# Substitutions in a minibinder against a Lokiarchaeota KH domain protein

The target is a KH type-2 domain-containing protein from a Candidatus Lokiarchaeota archaeon, possibly just one domain of it. Its binding site combines an exposed strand, a neighboring helix and nearby loop residues. All structures and outcomes here are computed predictions, not assay results.

Target sequence: MTDNIFLSQKIRIKKKYTNKELNLYQYFHNKTKFIPDYLVVLNQFIFIFINNAIYFEVKLYLNSIRKQLEKKVIMIRAENTLIKLLFSFFPDPYIHDIKIEIDEKNGKKIKIITIYFLSFEERGIAIGRQGAYIKAVNEIFEKYIIYEKKDLPITLKCKLINL

Starting 80-residue minibinder: MSDEEIIEAMRKLAKEFQKYIRTNPSSKDEIEKAFPEFILIVSKYVSSLDGNVDVTVILDDDDDDDELRIIIKYDDDDDR

Folding the sequences together gives this model.
């Protein structure tokens, strides 16, 4: 499968809500009067997936919401293709390239999606403080995404481009 | 409403949404567009609970079946 075909595949998000997510769902609607497509709490992050049609209207509330919640709130566009969803998690740093490789350790094959950046500063934004952001994003793509064309376990990496 | 009445109302709501899934020629995309409003209603019921009731709501899609399924789990109901 070519990289372009794999990256353009349709994806869906597994939807699981516990009391914590349900309470945040109600908080969000009371605050904004909008309904998120999905909401997940991972580590120190709250990821809120917002339909493209309302994304910028909802984003106006972001600073107010961040002041009231303990966790870091991240608003993500609810995209339905792998490449669009990947870009929605990294809106600030310039993504130079994306490559897919198959690696093997201890007889188990994995598919590595490597995102390349041109500068230390942009890679630093992408991985977050102490790598916490890319760790949480990687958990979403490993555990929460339903892939149309998945053949191997997937892991994300962020690297500087080698010139 | 008592916690028991709230739980029963959520069960009825889930059954109605599952019936909607089964009886409509809707695509998975259309069902997923309706699911957020269902979750909003469930969240209001859950916020009204007094006791320690752990609720988990899943929109299940990893079966061989073509059909999306609603699963709601309760700690005091599913463990019996």
């Amino acid at each position: 499968m070519t990289d372009n075909i794999f990256l353009s595949q349709k994806i869906r998000i597994k939807k699981k809500y516990t009391n914590k997510e349900l309470n945040l769902y109600q908080y969000f609607h009371n605050k904004t009067k909008f309904i998120p497509d999905y909401l997940v709490v991972l580590n120190q992050f709250i990821f809120i997936f917002i339909n493209n049609a309302i994304y910028f209207e909802v984003k106006l509330y972001l600073n107010s919401i961040r002041k009231q919640l303990e966790k870091k709130v991240i608003m993500i566009r609810a995209e339905n293709t792998l490449i669009k969803l990947l870009f929605s998690f990294f809106p600030d740093p310039y993504i130079h390239d994306i490559k897919i490789e198959i690696d093997e350790k201890n007889g188990k094959k994995i598919k590595i999606i490597t995102i390349y950046f041109l500068s230390f500063e942009e890679r630093g934004i992408a991985i977050g403080r102490q790598g916490a952001y890319i760790k949480a994003v990687n958990e979403i793509f490993e555990k929460y995404i339903i892939y149309e064309k998945k053949d191997l376990p997937i892991t994300l990496k962020c690297k500087l481009i080698n010139l | 409403m008592s916690d028991e009445e709230i739980i029963e109302a959520m069960r009825k709501l889930a059954k109605e949404f599952q019936k909607y899934i089964r009886t409509n020629p809707s695509s998975k995309d259309e069902i997923e567009k309706a699911f957020p409003e269902f979750i909003l209603i469930v969240s209001k019921y859950v916020s009204s609970l007094d006791g320690n009731v752990d609720v988990t709501v899943i929109l299940d899609d990893d079966d061989d079946d073509d059909e999306l399924r609603i699963i709601i789990k309760y700690d005091d109901d599913d463990d019996r």

The binder's first strand pairs with the target, with Val55, Val57 and Leu59 hydrogen-bonding backbone to backbone with target Asn19, Tyr17 and Lys15. Its second helix lies across target Tyr17, Leu22 and Tyr25.

Each design is compared with the parent, the best design so far. Target residues are labelled as such, and all others belong to the binder.

## Leu59Ile + Leu68Asn

Problem: Would Leu59Ile + Leu68Asn likely compromise the binder's hold on the target?

Solution: Yes, severely, according to the prediction. Ile59 keeps the strand's contacts with target Lys15, while Asn68, on the second strand, loses a marginal contact with target Arg12. Elsewhere, Glu32 loses its salt bridge to that arginine. A polar replacement for leucine may unsettle the binder's own packing, though the two substitutions cannot be separated.

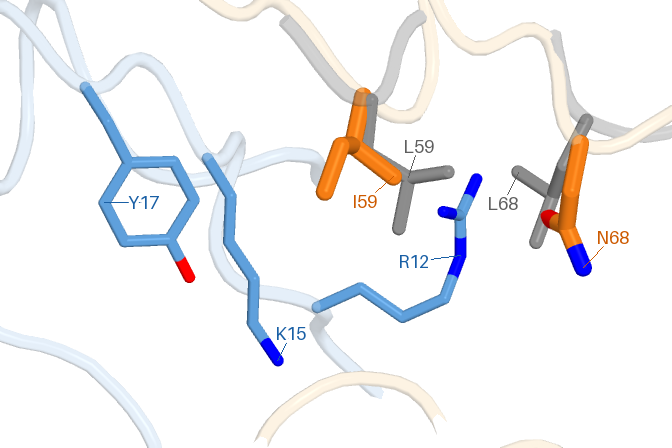
Leu59Ile + Leu68Asn near target Arg12, Lys15 and Tyr17, with old side chains gray, new ones orange and target residues blue. In every panel, a dashed line is a polar contact in that particular model; the text goes by what most predictions agree on, which may be fewer bonds.

## Ile39Met + Thr56Ile

Problem: Is the interaction likely to be reinforced by Ile39Met + Thr56Ile?

Solution: No, it is predicted to be greatly undermined. On the helix, Met39 still meets target Tyr17 and Tyr25 and adds target Leu22. On the strand, Ile56 rests against target Lys16 as threonine does. These contacts do not explain the drop.

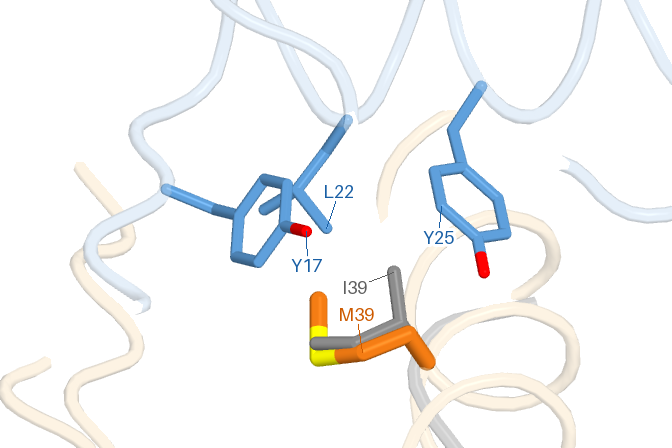
Ile39Met beside target Tyr17, Leu22 and Tyr25.

## Pro36Glu + Ile39Thr

Problem: With Pro36Glu + Ile39Thr, would you expect a stronger or weaker binder?

Solution: Stronger, as modelled, and this design becomes the parent. Pro36 only grazes the target, whereas Glu36 contacts target Ile35 and hydrogen-bonds through its backbone to target Tyr25, despite the like charge of target Asp37 nearby. Thr39 keeps both tyrosine contacts, and Leu40 and Ser43 now reach target Tyr25. Removing a helical proline and trimming position 39 may together let the helix settle more snugly.

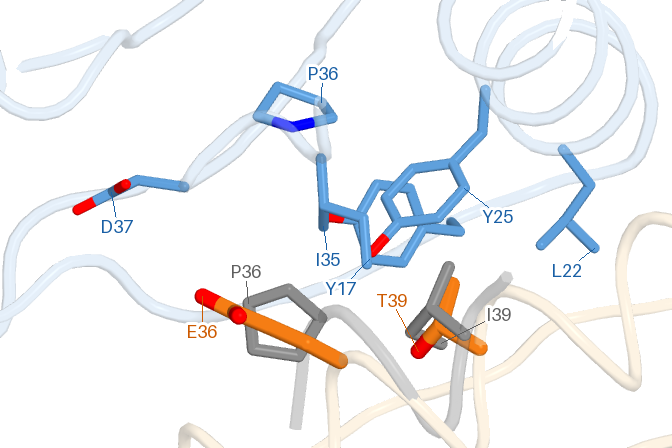
Pro36Glu + Ile39Thr among target Tyr17, Tyr25, Ile35 and Asp37.

## Glu36Tyr + Asp63Lys

Problem: Is it true that Glu36Tyr + Asp63Lys would leave binding unaffected?

Solution: No, predicted binding drops. Tyr36 preserves the contacts with target Tyr25 and Ile35 and replaces the charge repulsion at target Asp37 with packing. Loop position 63 has no lasting target contact either way, so the interface offers no clear reason for the loss.

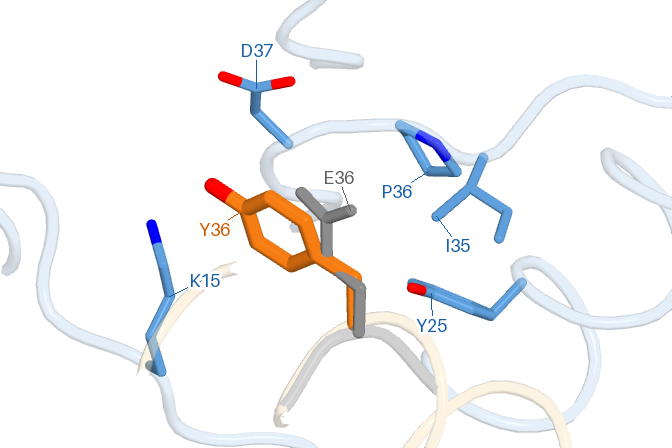
Glu36Tyr near target Tyr25, Ile35 and Asp37.

## Lys28Tyr + Ser47Gln

Problem: Assess whether Lys28Tyr + Ser47Gln is likely to gain or lose affinity.

Solution: Likely neither; predicted affinity holds, and the parent stays. Tyr28 exchanges a like-charge encounter with target Arg12 for a hydrogen bond. At the helix's other end, Gln47 merely brushes target Asn23 and Gln26, as serine does. The new bond may be worth little in competition with water.

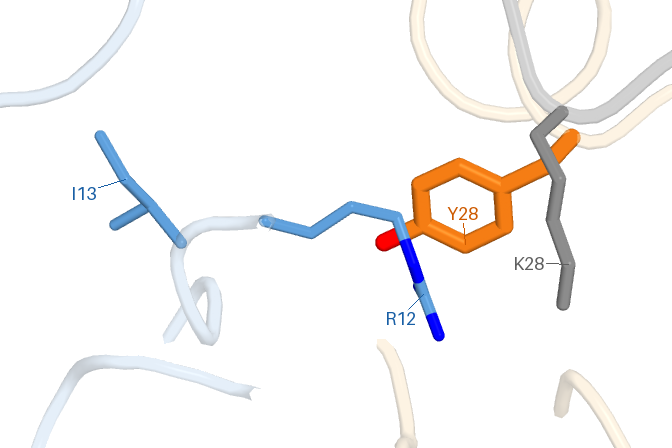
Lys28Tyr beside target Arg12 and Ile13.

## Val55His + Asp63Tyr

Problem: Does Val55His + Asp63Tyr improve complementarity at the interface?

Solution: No, modelled binding worsens. His55 retains one hydrogen bond to target Asn19 but loses the backbone pairing with it, along with valine's contact with target Leu22. The binder shifts, and Tyr63 reaches target Ile146. The larger, more polar histidine plausibly fits poorly where valine holds the strand in place.

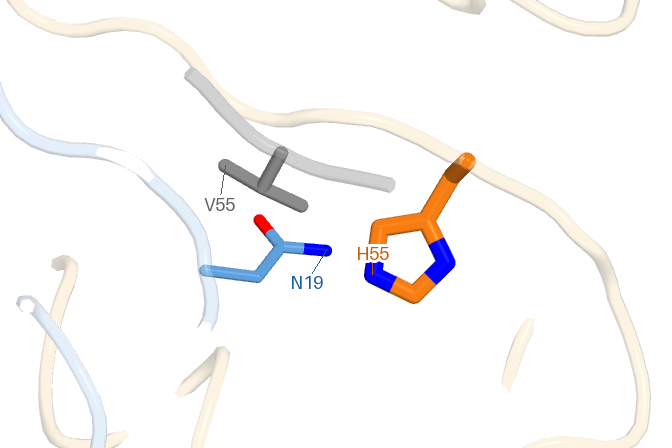
Val55His at target Asn19, with the old binder laid onto the new pose.

## Leu40Ile + Leu59Phe

Problem: Would Leu40Ile + Leu59Phe likely loosen the binder's hold?

Solution: Unlikely; the predicted hold is about the same, and neither substitution is kept. Ile40 still touches target Tyr25 and His29 and adds target Ile35. Phe59 maintains the pairing with target Lys15, a backbone interaction that probably asks little of the side chain.

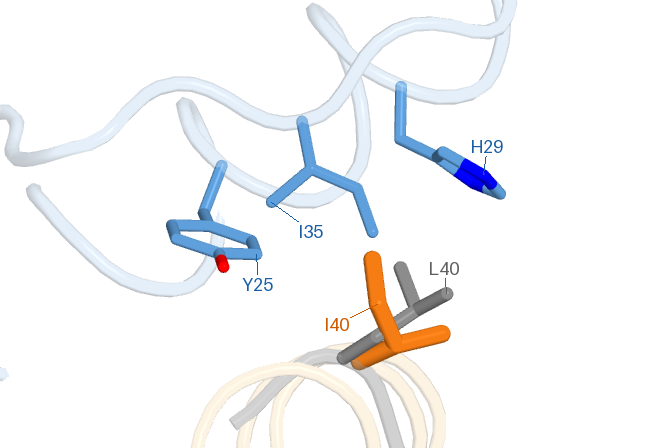
Leu40Ile against target Tyr25, His29 and Ile35.

## Lys44Gly + Val55Gln

Problem: Is Lys44Gly + Val55Gln likely to reinforce the interaction?

Solution: No, the computed interaction is far weaker. Gly44 trades side-chain packing against target Gln26 for a backbone hydrogen bond. Gln55 stays paired with target Asn19 but gives up target Leu22. The lost hydrophobic contact and glycine's tendency to destabilize helices could both contribute.

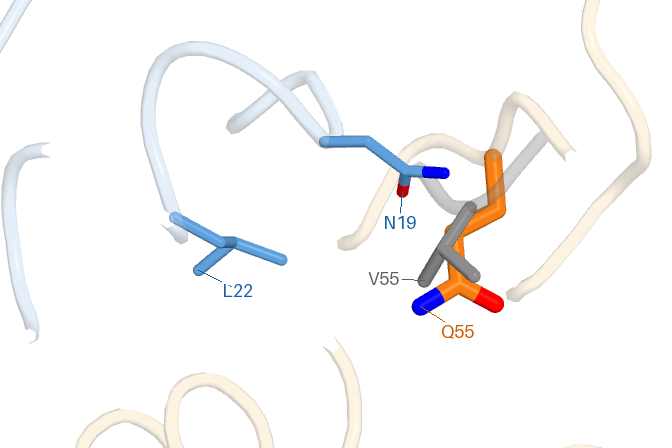
Val55Gln near target Asn19 and Leu22.

## Ser43Phe + Asp62Glu

Problem: Would you call the Ser43Phe + Asp62Glu design a stronger or weaker binder?

Solution: Far weaker in prediction, with no reliable bound arrangement. In the parent, Ser43 nestles among target Leu22, Tyr25 and Gln26, while Asp62 only skims target Lys14 and Ile146. A phenyl ring too large for the gap between the helices is the likelier cause.

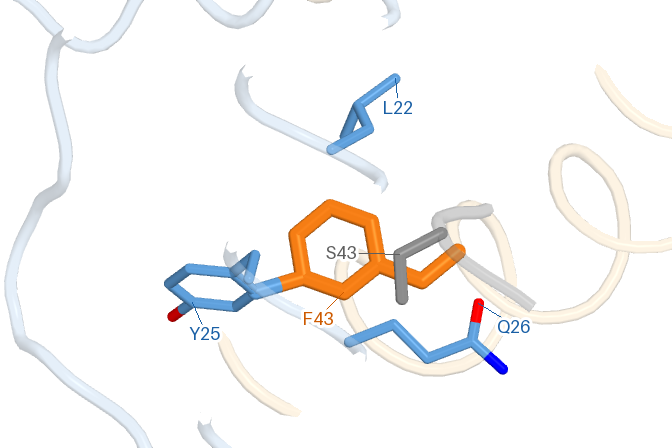
Ser43Phe with target Leu22, Tyr25 and Gln26.

## Ser43Asp + Asp61Glu

Problem: Would binding be unaffected by Ser43Asp + Asp61Glu?

Solution: No, predicted binding falls steeply, and again the binder cannot be placed with confidence. Aspartate is much smaller than phenylalanine, but it would probably bury a charge against target Leu22 and Tyr25. The conservative change at strand position 61, which hardly reaches target Ile146 in the parent, seems less suspect.

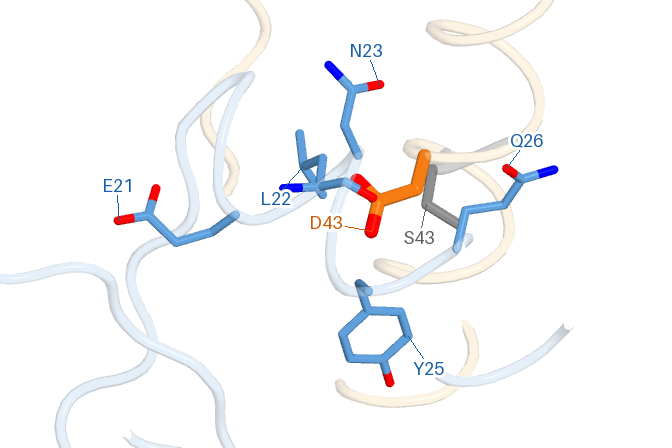
Ser43Asp laid onto the parent's pose, near target Glu21, Leu22, Tyr25 and Gln26.

## Ser47Thr + Asp60Glu

Problem: Assess whether affinity is likely to rise or fall with Ser47Thr + Asp60Glu.

Solution: Affinity is expected to hold, so the parent remains. Threonine's extra methyl group brings position 47 into fuller contact with target Asn23 and Gln26, apparently too small a gain to matter. Strand position 60 stays unengaged with either acid.

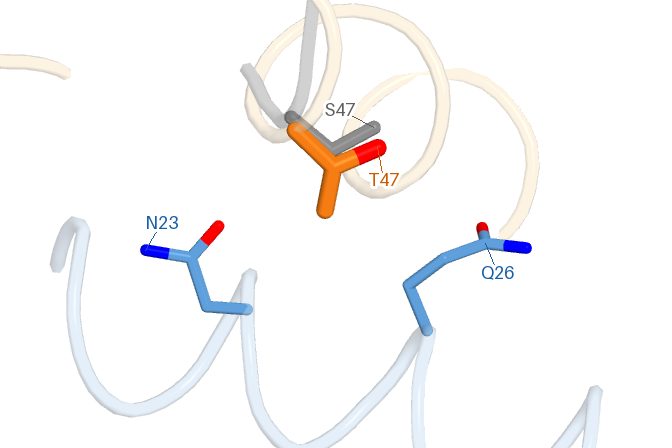
Ser47Thr beside target Asn23 and Gln26.

## Lys44Tyr + Asp66Tyr

Problem: Does Lys44Tyr + Asp66Tyr make the interface more complementary?

Solution: Yes, predicted binding improves, and this design becomes the parent. Tyr44 keeps lysine's contact with target Gln26 and also lies against target His29, hydrogen-bonding to it. Tyr66, on the second strand, only grazes target Arg12, while Asp29 gains a salt bridge to that arginine. A ring with a hydroxyl suits a histidine partner, but either substitution may contribute.

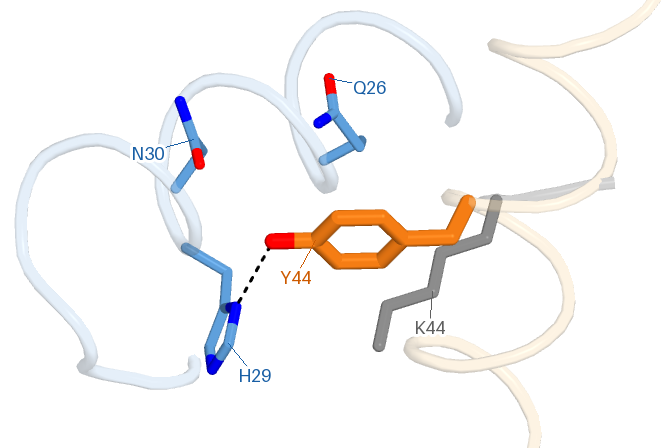
Lys44Tyr alongside target Gln26, His29 and Asn30.

## Glu32Asp + Val55Asp

Problem: Would Glu32Asp + Val55Asp likely compromise the hold on the target?

Solution: Yes, the predicted loss is large, and no trustworthy complex emerges. Asp55 would put a charged, poor strand former where valine pairs with target Asn19 and touches target Leu22. Shortening Glu32 might also strain its salt bridge to target Arg12.

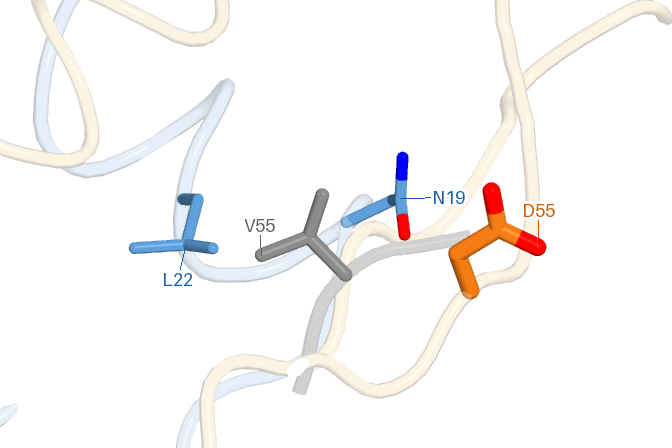
Val55Asp laid onto the parent's pose, near target Asn19 and Leu22.

## Phe35Leu + Tyr66Leu

Problem: Is the interaction likely to be strengthened by Phe35Leu + Tyr66Leu?

Solution: No, it is predicted to weaken. Phe35 reaches from the helix to target Lys15 and Tyr17, whereas neither new leucine keeps a consistent target contact. The salt bridges from Asp29 and Glu32 to target Arg12 also disappear. Leucine may lack the reach and flat face needed at position 35.

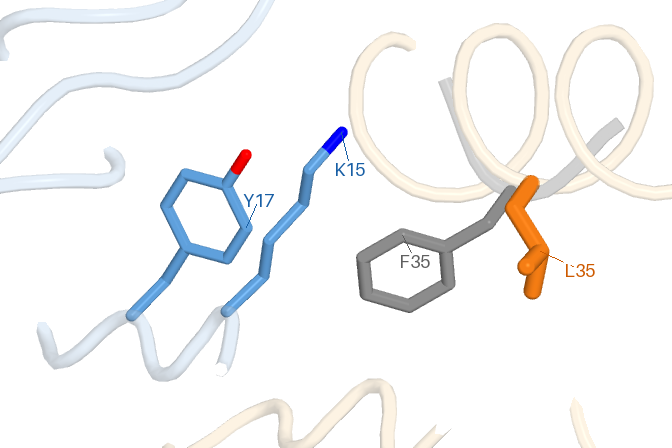
Phe35Leu near target Lys15 and Tyr17.

## Thr39Trp + Tyr44Asn

Problem: If Thr39Trp + Tyr44Asn were made, would the binder be stronger or weaker?

Solution: Much weaker, as computed. Trp39 still meets target Tyr17 and Tyr25, while Asn44 hydrogen-bonds to target Gln26 but loses target His29. Asp61 replaces Asp29 in bridging to target Arg12. Crowding at position 39 and the missing ring at 44 are both plausible causes.

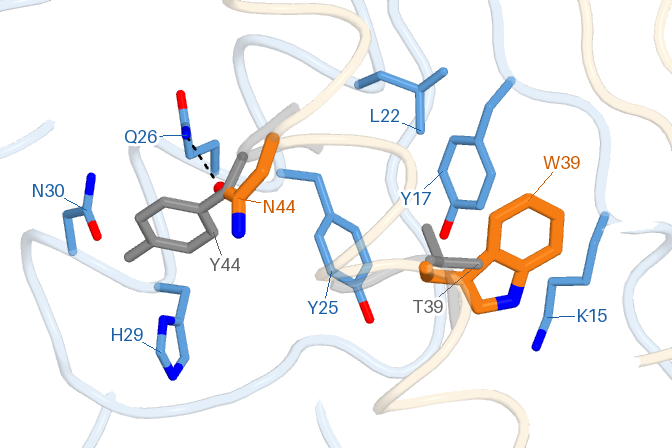
Thr39Trp + Tyr44Asn facing target Tyr17, Tyr25, Gln26 and His29.

## Lys28Ala + Ser43Asn

Problem: Is it true that Lys28Ala + Ser43Asn would leave binding as it is?

Solution: No, modelled binding drops sharply. Ala28 loses touch with target Arg12. Asn43 gains a hydrogen bond to the backbone of target Leu22 but leaves target Tyr25, which also loses its bond to Glu36. Even a modest enlargement at position 43 may wedge the helices apart, although Ala28 could share the blame.

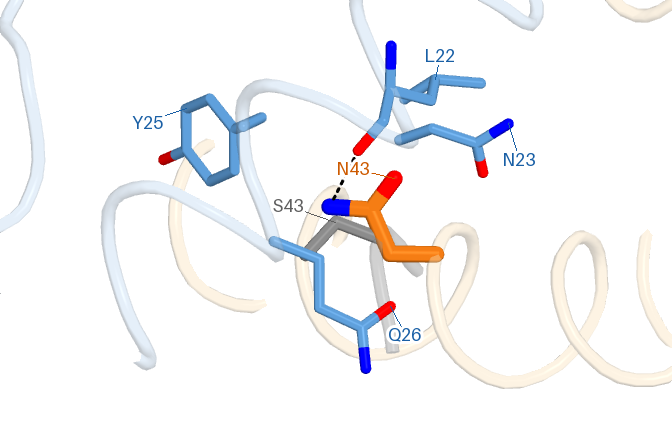
Ser43Asn among target Leu22, Asn23, Tyr25 and Gln26.

## Glu32Met + Ile58Met

Problem: Assess whether the Glu32Met + Ile58Met design is likely to gain or lose affinity.

Solution: Likely neither; computed affinity is comparable, and the parent is retained. Met58 lies along target Lys16 as isoleucine does. Positions 29 and 32 lose their salt bridges to target Arg12 while Asp61 gains one, suggesting that this arginine can change partners at little cost.

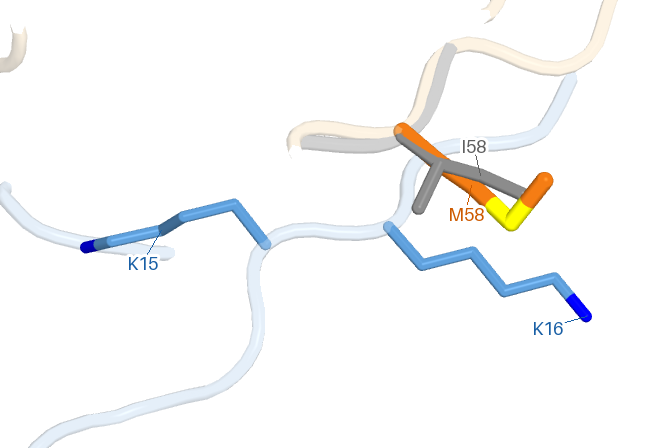
Ile58Met beside target Lys15 and Lys16.

## Phe35Trp + Thr39Tyr

Problem: Does Phe35Trp + Thr39Tyr improve the fit to the target?

Solution: No, predicted binding is far worse. Trp35 keeps target Lys15 but loses target Tyr17, while Tyr39 touches the same two tyrosines as threonine. Lys28 and Asp29 disengage from target Arg12. Two enlarged side chains one helical turn apart probably compete for limited room.

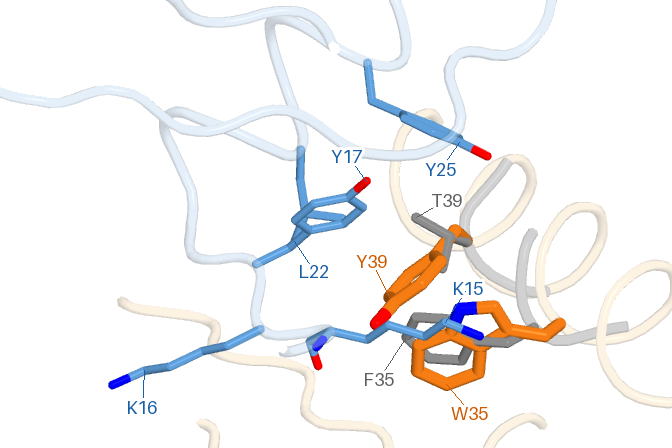
Phe35Trp + Thr39Tyr near target Lys15, Tyr17 and Tyr25.

## The resulting design

The best design carries Pro36Glu + Ile39Thr + Lys44Tyr + Asp66Tyr. It is predicted to bind far better than the starting design, through a confidently modelled interface.

Final sequence: MSDEEIIEAMRKLAKEFQKYIRTNPSSKDEIEKAFEEFTLIVSYYVSSLDGNVDVTVILDDDDDDYELRIIIKYDDDDDR

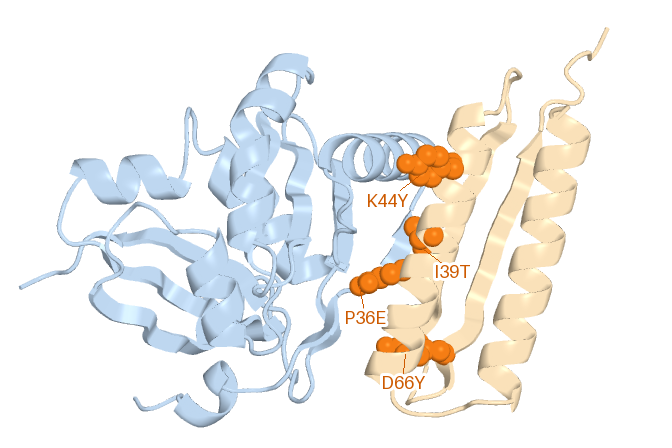
The whole final complex, with the target pale blue, the binder pale orange and the side chains that differ from the start as orange spheres.

## What this target wants from a binder

The predictions favor a strand paired with target Lys15, Tyr17 and Asn19, beside a helix seated closely over target Leu22 and Tyr25. Because substitutions come in pairs, preferences at single positions are inferences.

On the strand, position 55 favors compact, hydrophobic valine against target Leu22. Designs with histidine, glutamine or aspartate there all fare worse. Methionine at 58 and phenylalanine at 59 appear tolerated.

On the helix, the predictions favor small side chains in the middle and aromatic ones on the flanks. Thr39 and Ser43 allow a close approach, while Phe35 covers target Lys15 and Tyr17, and Tyr44 engages target Gln26 and His29. Glu36 and a leucine or isoleucine at 40 complete the surface facing target Tyr25 and Ile35. Position 47 and the exact partners of target Arg12 seem more flexible.

The changes to avoid are bulk at 39, added size or charge at 43, polar residues at 55, and loss of the rings at 35 and 44. An extra contact rarely appears to compensate for disturbing this close fit.